Engineer: The target is a DUF6894 domain-containing protein from Methylobacteriaceae: MPRYFFDTHDGEFHRDDEGSEQADFEAARKEAMIFLPEVARWEIPKDGDHRSFSVFVRDESGAIVYTGTLTYSGLRLTSAG

The starting nanobody, numbered sequentially along its chain, is: DVQLVESGGGLVQAGGSLRLSCAASGFTLTKYNMYWGRQAPGKGREWVSGILAPAGRLAYAKSVKGRFTISRDNAKNTLYLQMNNLKPEDTALYYCARSLYYDDDRTYWGQGTQVTVSS

Backbone model:
């Protein structure tokens, strides 16, 4: 099975050196789509009202074949009062 | 059958260290999000750390970051939690959990191992 690598950027870069075997590109894309929100779940509550999380899927040649981004923006509304 | 068995808990003085193990059977642990959680007496469950599939990205609660290290040994299908600089507030039943999708209906938990930190 082809091997794909899932690097993330959330203000820090996290390189995936091990990779994982995926049946094909669509399987790798679905894994990225599941993975990215879980990263955000752990990180958003820690700091700030504006966070951005990106995943970059690399194939065995080192080419980036898919990217996804989640952005969280929160705003305090004072008129609810 | 999916089974998670924790071990390595015990009584330790504040500032001490323990290493927890979670032996997994019935599945390949690298294909799932794996977590350590804990429940102190009279309190709700709290997630402590995770290792996130497929990248193996590590996650930590703010309260334990820098003191706890999650890891795994894929050949042994075993998850670990190295706990350093333990505090009385870390006293809890520690359990590992497997999930494919966040907190979906198919989350599996172990029975847990007790960690008690004396002041």
């Amino acid at each position: 099975m082809p091997r794909y690598f899932f690097d993330t950027h959330d203000g820090e870069f996290h390189r995936d050196d091990e990779g994982s075997e995926q049946a094909d590109f669509e399987a790798a894309r679905k894994e990225a789509m599941i993975f990215l929100p879980e990263v955000a779940r752990w990180e958003i509550p820690k700091d700030g009202d504006h966070r951005s999380f990106s995943v970059f899927v690399r194939d065995e040649s080192g080419a980036i074949v898919y990217t996804g981004t989640l952005t969280y923006s929160g705003l305090r509304l004072t008129s609810a009062g | 059958d999916v089974q998670l068995v924790e071990s390595g808990g015990g009584l330790v003085q504040a500032g001490g260290s323990l290493r927890l193990s979670c032996a997994a059977s019935g599945f390949t642990l690298t294909k799932y999000n794996m977590y350590w959680g804990r429940q102190a007496p009279g309190k709700g469950r709290e997630w402590v750390s995770g290792i996130l599939a497929p990248a193996g990205r590590l996650a930590y609660a703010k309260s334990v970051k820098g003191r706890f290290t999650i890891s795994r040994d894929n050949a042994k299908n075993t998850l670990y939690l190295q706990m350093n600089n333990l505090k009385p507030e870390d006293t809890a039943l520690y359990y590992c959990a497997r999930s494919l999708y966040y907190d979906d209906d198919r989350t599996y938990w172990g029975q847990g191992t007790q960690v008690t930190v004396s002041s």

Analyst: All structures and binding effects here come from computational prediction, not laboratory measurement.

Engineer: Is the Arg57Thr variant, in the binder's CDR2, an improvement over the starting design?

Analyst: No, it's predicted to be a large step backward. Arg57 forms a salt bridge with the target's Asp10, hydrogen-bonds to its Thr8 and rests against its His14, Phe35 and Val39. With threonine, no reliable complex emerges, perhaps because it is too short to span that patch.

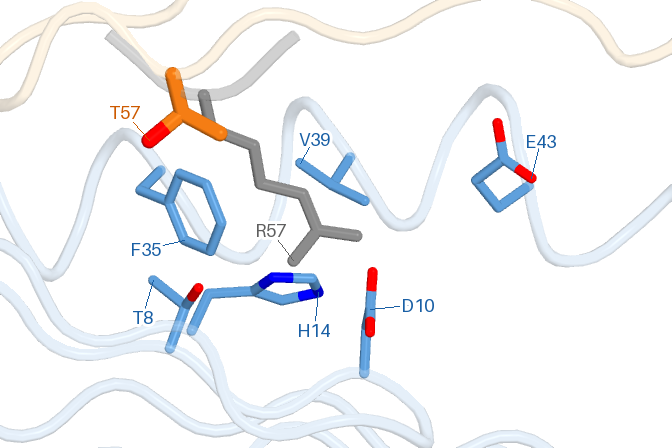
Arg57Thr is shown with the old side chain gray, the new one orange, and target residues including Thr8, Asp10 and His14 blue. Throughout, dashed lines are the polar contacts of just the one model drawn; some don't hold up in repeat predictions, and the text doesn't count them.

Engineer: Tell me if Ala53Arg, also in CDR2, compromises binding.

Analyst: It doesn't; it strengthens predicted binding. Alanine only grazes target Phe35, whereas arginine reaches Glu31 on a target helix and forms a salt bridge, the likely source of the gain. This variant becomes the current lead.

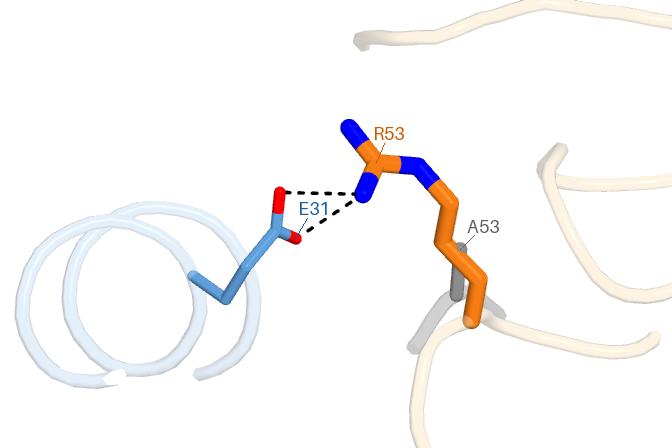
Ala53Arg is shown beside target Glu31.

Engineer: Is binding preserved in the Arg57Glu variant?

Analyst: No, it's predicted to fall sharply, and the binder has no dependable placement. Glutamate probably covers too little of arginine's patch, and it would bring a negative charge near target Asp10.

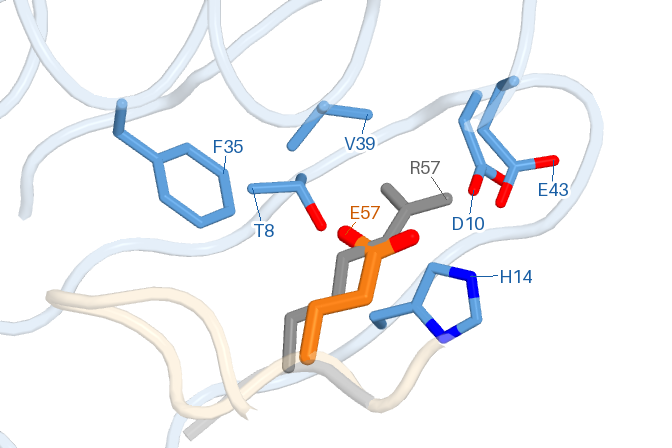
Arg57Glu is shown with target Thr8, Asp10, His14 and Glu43.

Engineer: Does Leu52Ser, in CDR2, leave binding intact?

Analyst: No, it severely impairs modelled binding. Leu52 nestles against the target's helical Glu38, Val39 and Trp42. Small, polar serine yields no convincing complex, suggesting that leucine's nonpolar bulk matters.

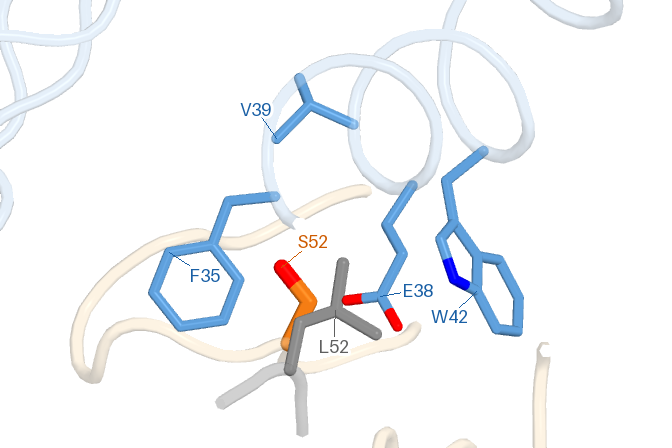
Leu52Ser is shown with target Phe35, Glu38, Val39 and Trp42.

Engineer: Is Ala55Gly, in the same loop, an improvement over the current lead?

Analyst: No, it's a predicted step backward. Alanine sits against target Asp16 and Phe35, while glycine only brushes Asp16. Binder Asn74 gains a hydrogen bond to target Glu18, but that apparently can't offset the missing methyl group or a looser loop.

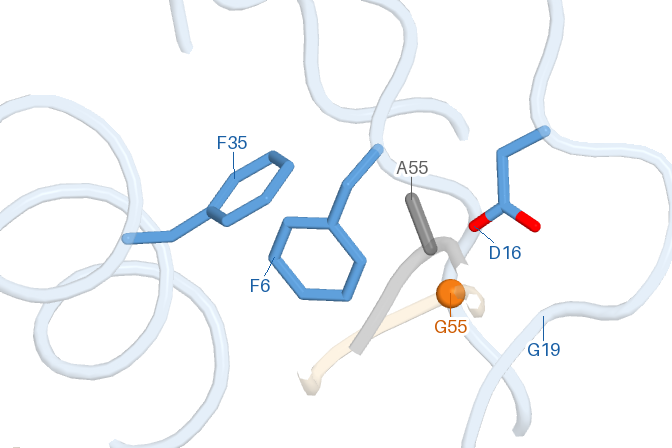
Ala55Gly is shown with target Phe6, Asp16 and Phe35.

Engineer: Tell me if Tyr102His, in CDR3, compromises binding.

Analyst: No, predicted binding is intact. Tyrosine's glancing contact with target Glu38 gives way to histidine resting on target Arg41. The exchange brings no clear benefit, so the current lead keeps tyrosine.

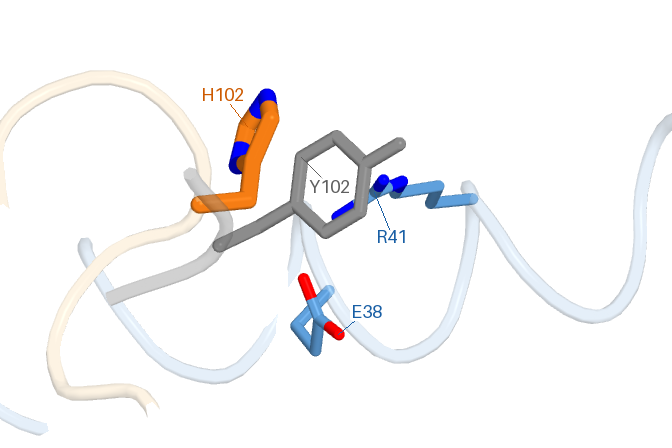
Tyr102His is shown with target Glu38 and Arg41.

Engineer: Is binding preserved in the Arg53Tyr variant?

Analyst: Preserved and improved, the predictions say. The salt bridge goes, but tyrosine lies against target Glu31 and hydrogen-bonds to target Gln22, so reach may matter more than charge. Elsewhere, binder Ala55 loses its packing against target Asp16, and binder Lys65 no longer sits near target Lys46, possibly easing repulsion. This is now the current lead.

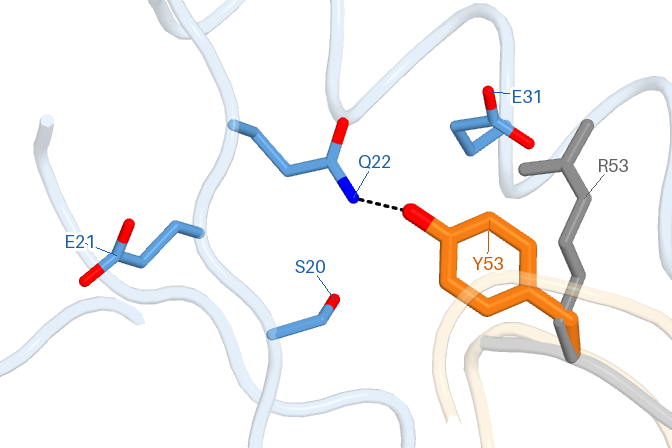
Arg53Tyr is shown with target Ser20, Glu21, Gln22 and Glu31.

Engineer: Does Tyr35Gln, in the binder's CDR1, leave binding intact?

Analyst: No, it's expected to impair binding badly. Tyrosine hydrogen-bonds to target Glu38 and leans on target Trp42, while glutamine merely skims Trp42. Binder Arg57 also switches its hydrogen bond from target Thr8 to His14. Tyrosine's ring and hydroxyl may both be needed against this helix.

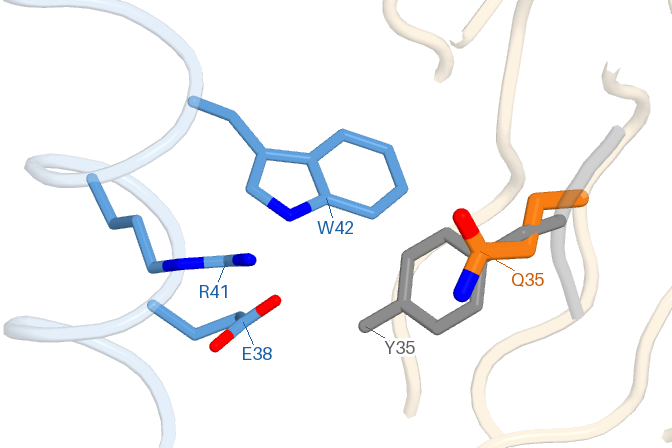
Tyr35Gln is shown with target Glu38, Arg41 and Trp42.

Engineer: Is the Leu52Lys variant an improvement over the current lead?

Analyst: No, it's a major predicted setback, with no trustworthy bound arrangement. In the current lead, leucine fits among target Phe35, Glu38, Val39 and Trp42. Burying a charge in that largely nonpolar patch is probably costly, even with Glu38 nearby.

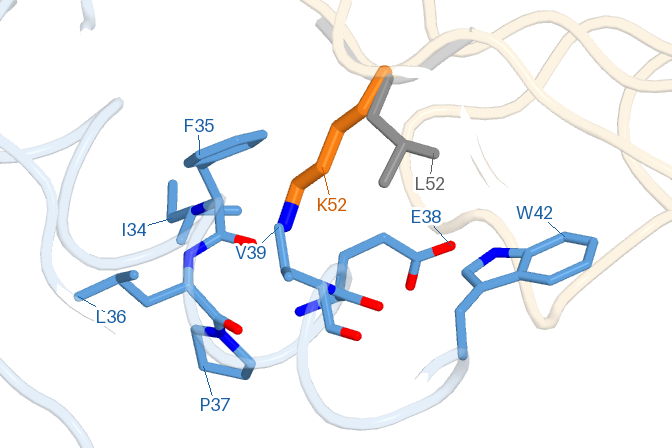
Leu52Lys is overlaid on the earlier design's pose, near target Phe35, Glu38, Val39 and Trp42.

Engineer: Tell me if Arg57Tyr compromises binding.

Analyst: It doesn't; it greatly strengthens predicted binding. Tyrosine lies across target Thr8, Asp10, His14, Phe35 and Val39, with a hydrogen bond to Asp10 replacing the salt bridge. The hydrogen bond to Thr8 goes, as does binder Leu52's packing against target Trp42. Considering threonine and glutamate too, this site seems to favor a large side chain with a flat face and a hydrogen-bond donor, without needing positive charge. This becomes the current lead.

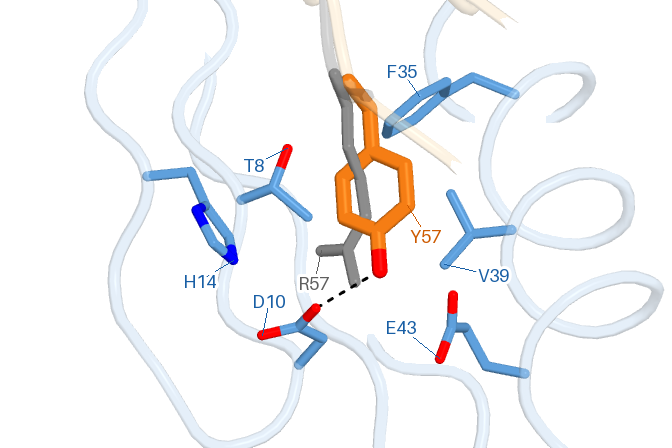
Arg57Tyr is shown with target Thr8, Asp10, His14, Phe35 and Val39.

Engineer: Is binding preserved with Tyr101Phe, in CDR3?

Analyst: Yes, essentially preserved in the prediction. Tyrosine rests on target Ile34, whereas phenylalanine just grazes target Glu38, and binder Tyr57 gains a hydrogen bond to target Glu43. The hydroxyl at 101 looks dispensable, but the mutation isn't carried forward.

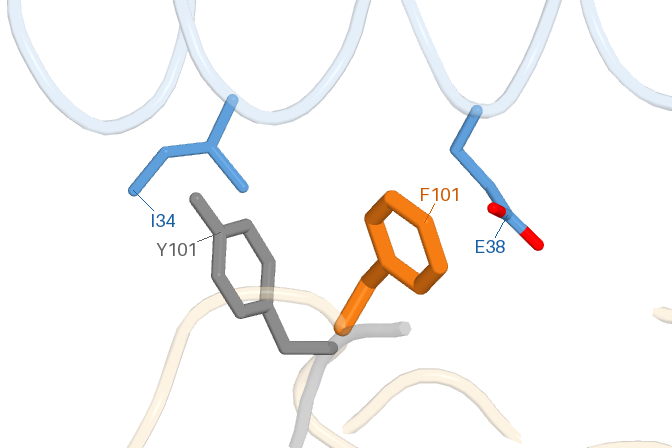
Tyr101Phe is shown with target Ile34 and Glu38.

Engineer: Does Pro54Lys, in CDR2, leave binding intact?

Analyst: No, computed binding suffers heavily, and the binder can't be placed with confidence. Proline tucks against target Phe6, Glu31 and Phe35. Its compact ring plausibly suits those aromatic residues and holds the loop's shape, which flexible, charged lysine would struggle to do.

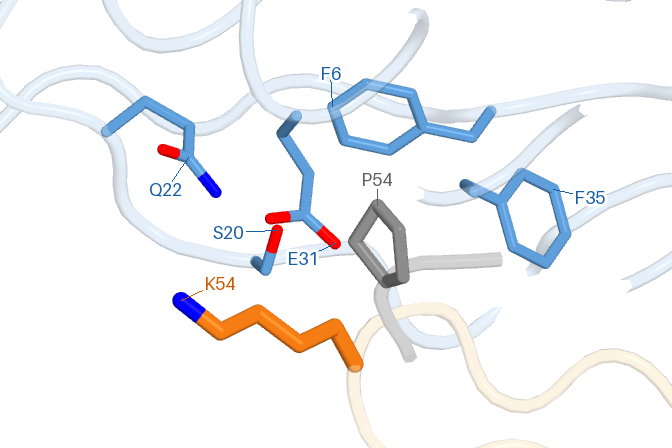
Pro54Lys is shown with target Phe6, Glu31 and Phe35.

Engineer: Is Ala55Gly an improvement now that the current lead carries Tyr53 and Tyr57?

Analyst: No, it's again a predicted step backward. Alanine's packing against target Phe6 and Phe35 dwindles to faint contact with those two and Asp16. Binder Tyr57 gains packing and a hydrogen bond with target Glu43, yet the methyl group appears useful in both backgrounds.

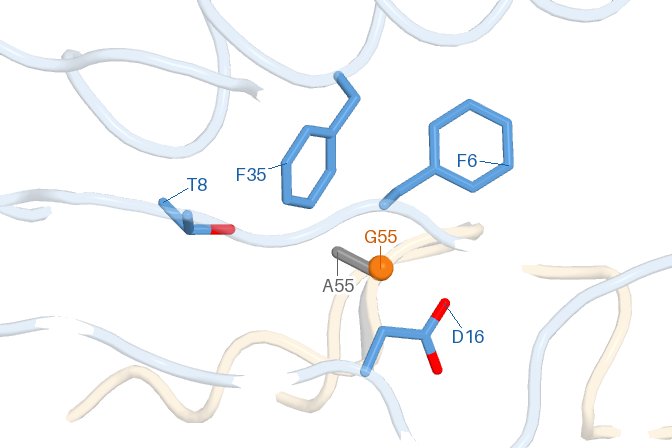
Ala55Gly is shown with target Phe6, Thr8, Asp16 and Phe35.

Engineer: Tell me if Ala59Tyr, in CDR2, compromises binding.

Analyst: Yes, modelled binding is compromised. Both side chains rest on target Trp42. Binder Tyr35 even gains a hydrogen bond to Trp42, and binder Tyr57 adds packing and a hydrogen bond with target Glu43, so the contacts don't explain the decline. Alanine stays.

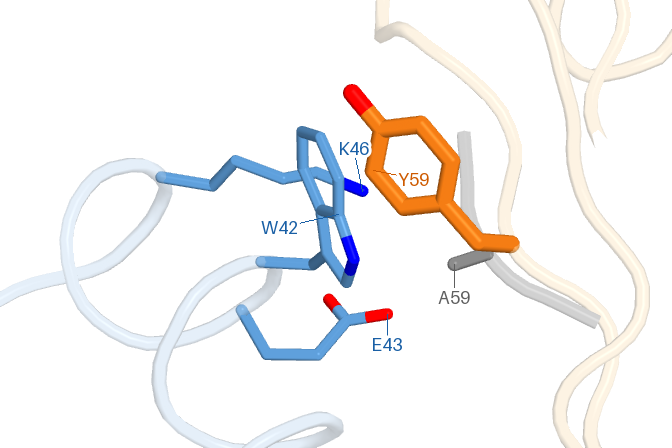
Ala59Tyr is shown with target Trp42, Glu43 and Lys46.

Engineer: Is binding preserved in the Tyr102Phe variant?

Analyst: Yes, it's predicted to be essentially preserved. Neither ring keeps a consistent hold on the target. Binder Tyr57 again picks up a hydrogen bond to target Glu43 without evident benefit, and the current lead stands.

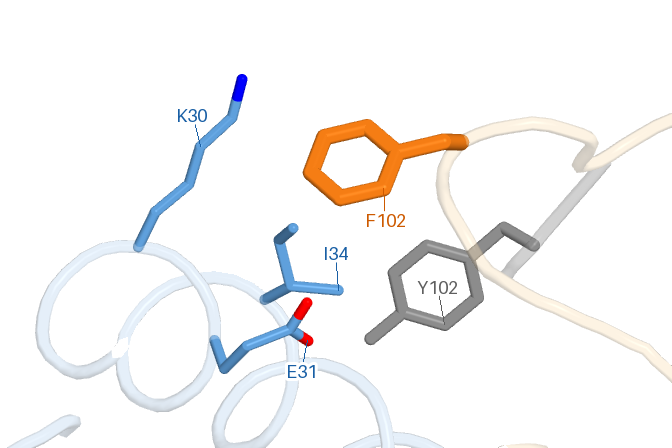
Tyr102Phe is shown near target Lys30, Glu31 and Ile34, with the old binder overlaid on the new pose.

Engineer: Does Tyr102Glu leave binding intact?

Analyst: Yes, computed binding is essentially untouched. Tyrosine has no regular partner, and glutamate only brushes target Ile34. This position probably lies at the interface's edge, where a charge is tolerated. The mutation isn't kept.

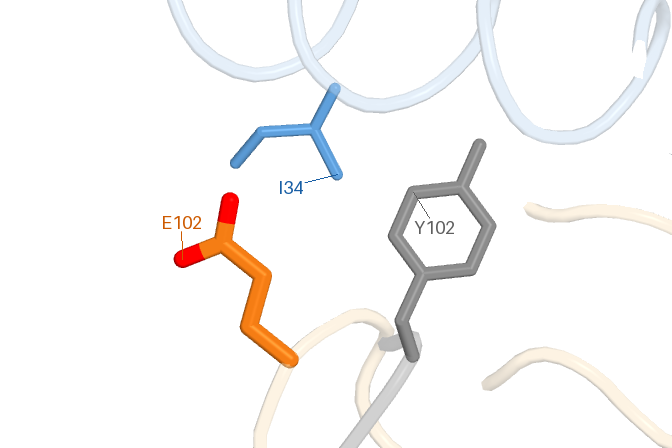
Tyr102Glu is shown near target Ile34, with the old binder overlaid on the new pose.

Engineer: Which design comes out best overall?

Analyst: The one carrying Ala53Tyr and Arg57Tyr, which has a confidently modelled interface and is predicted to bind far better than the start: DVQLVESGGGLVQAGGSLRLSCAASGFTLTKYNMYWGRQAPGKGREWVSGILYPAGYLAYAKSVKGRFTISRDNAKNTLYLQMNNLKPEDTALYYCARSLYYDDDRTYWGQGTQVTVSS

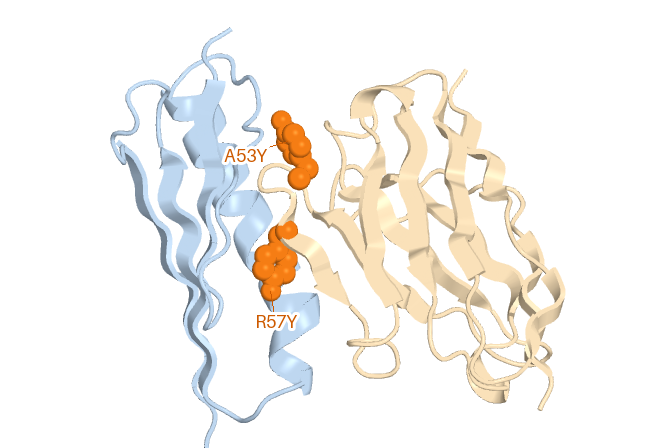
The final complex is shown with the target pale blue, the binder pale orange, and the mutated side chains Tyr53 and Tyr57 as orange spheres.

Engineer: What does this target want from a binder?

Analyst: The predictions favor an interface carried by CDR2 around target Phe35. They prefer tyrosine at binder positions 53 and 57, combining ring packing with hydrogen bonds to target Gln22 and Asp10, respectively. Both outdo arginine despite the acidic neighbors. Binder Leu52, Pro54 and Ala55 supply nonpolar packing, while CDR1's Tyr35 engages target Glu38 and Trp42.

In the binder, they argue against polar or charged residues at 52, lysine at 54, glycine at 55, short or acidic side chains at 57, glutamine at 35 and bulky tyrosine in place of Ala59. CDR3 positions 101 and 102 tolerate the mutations tried, but offer no predicted gain.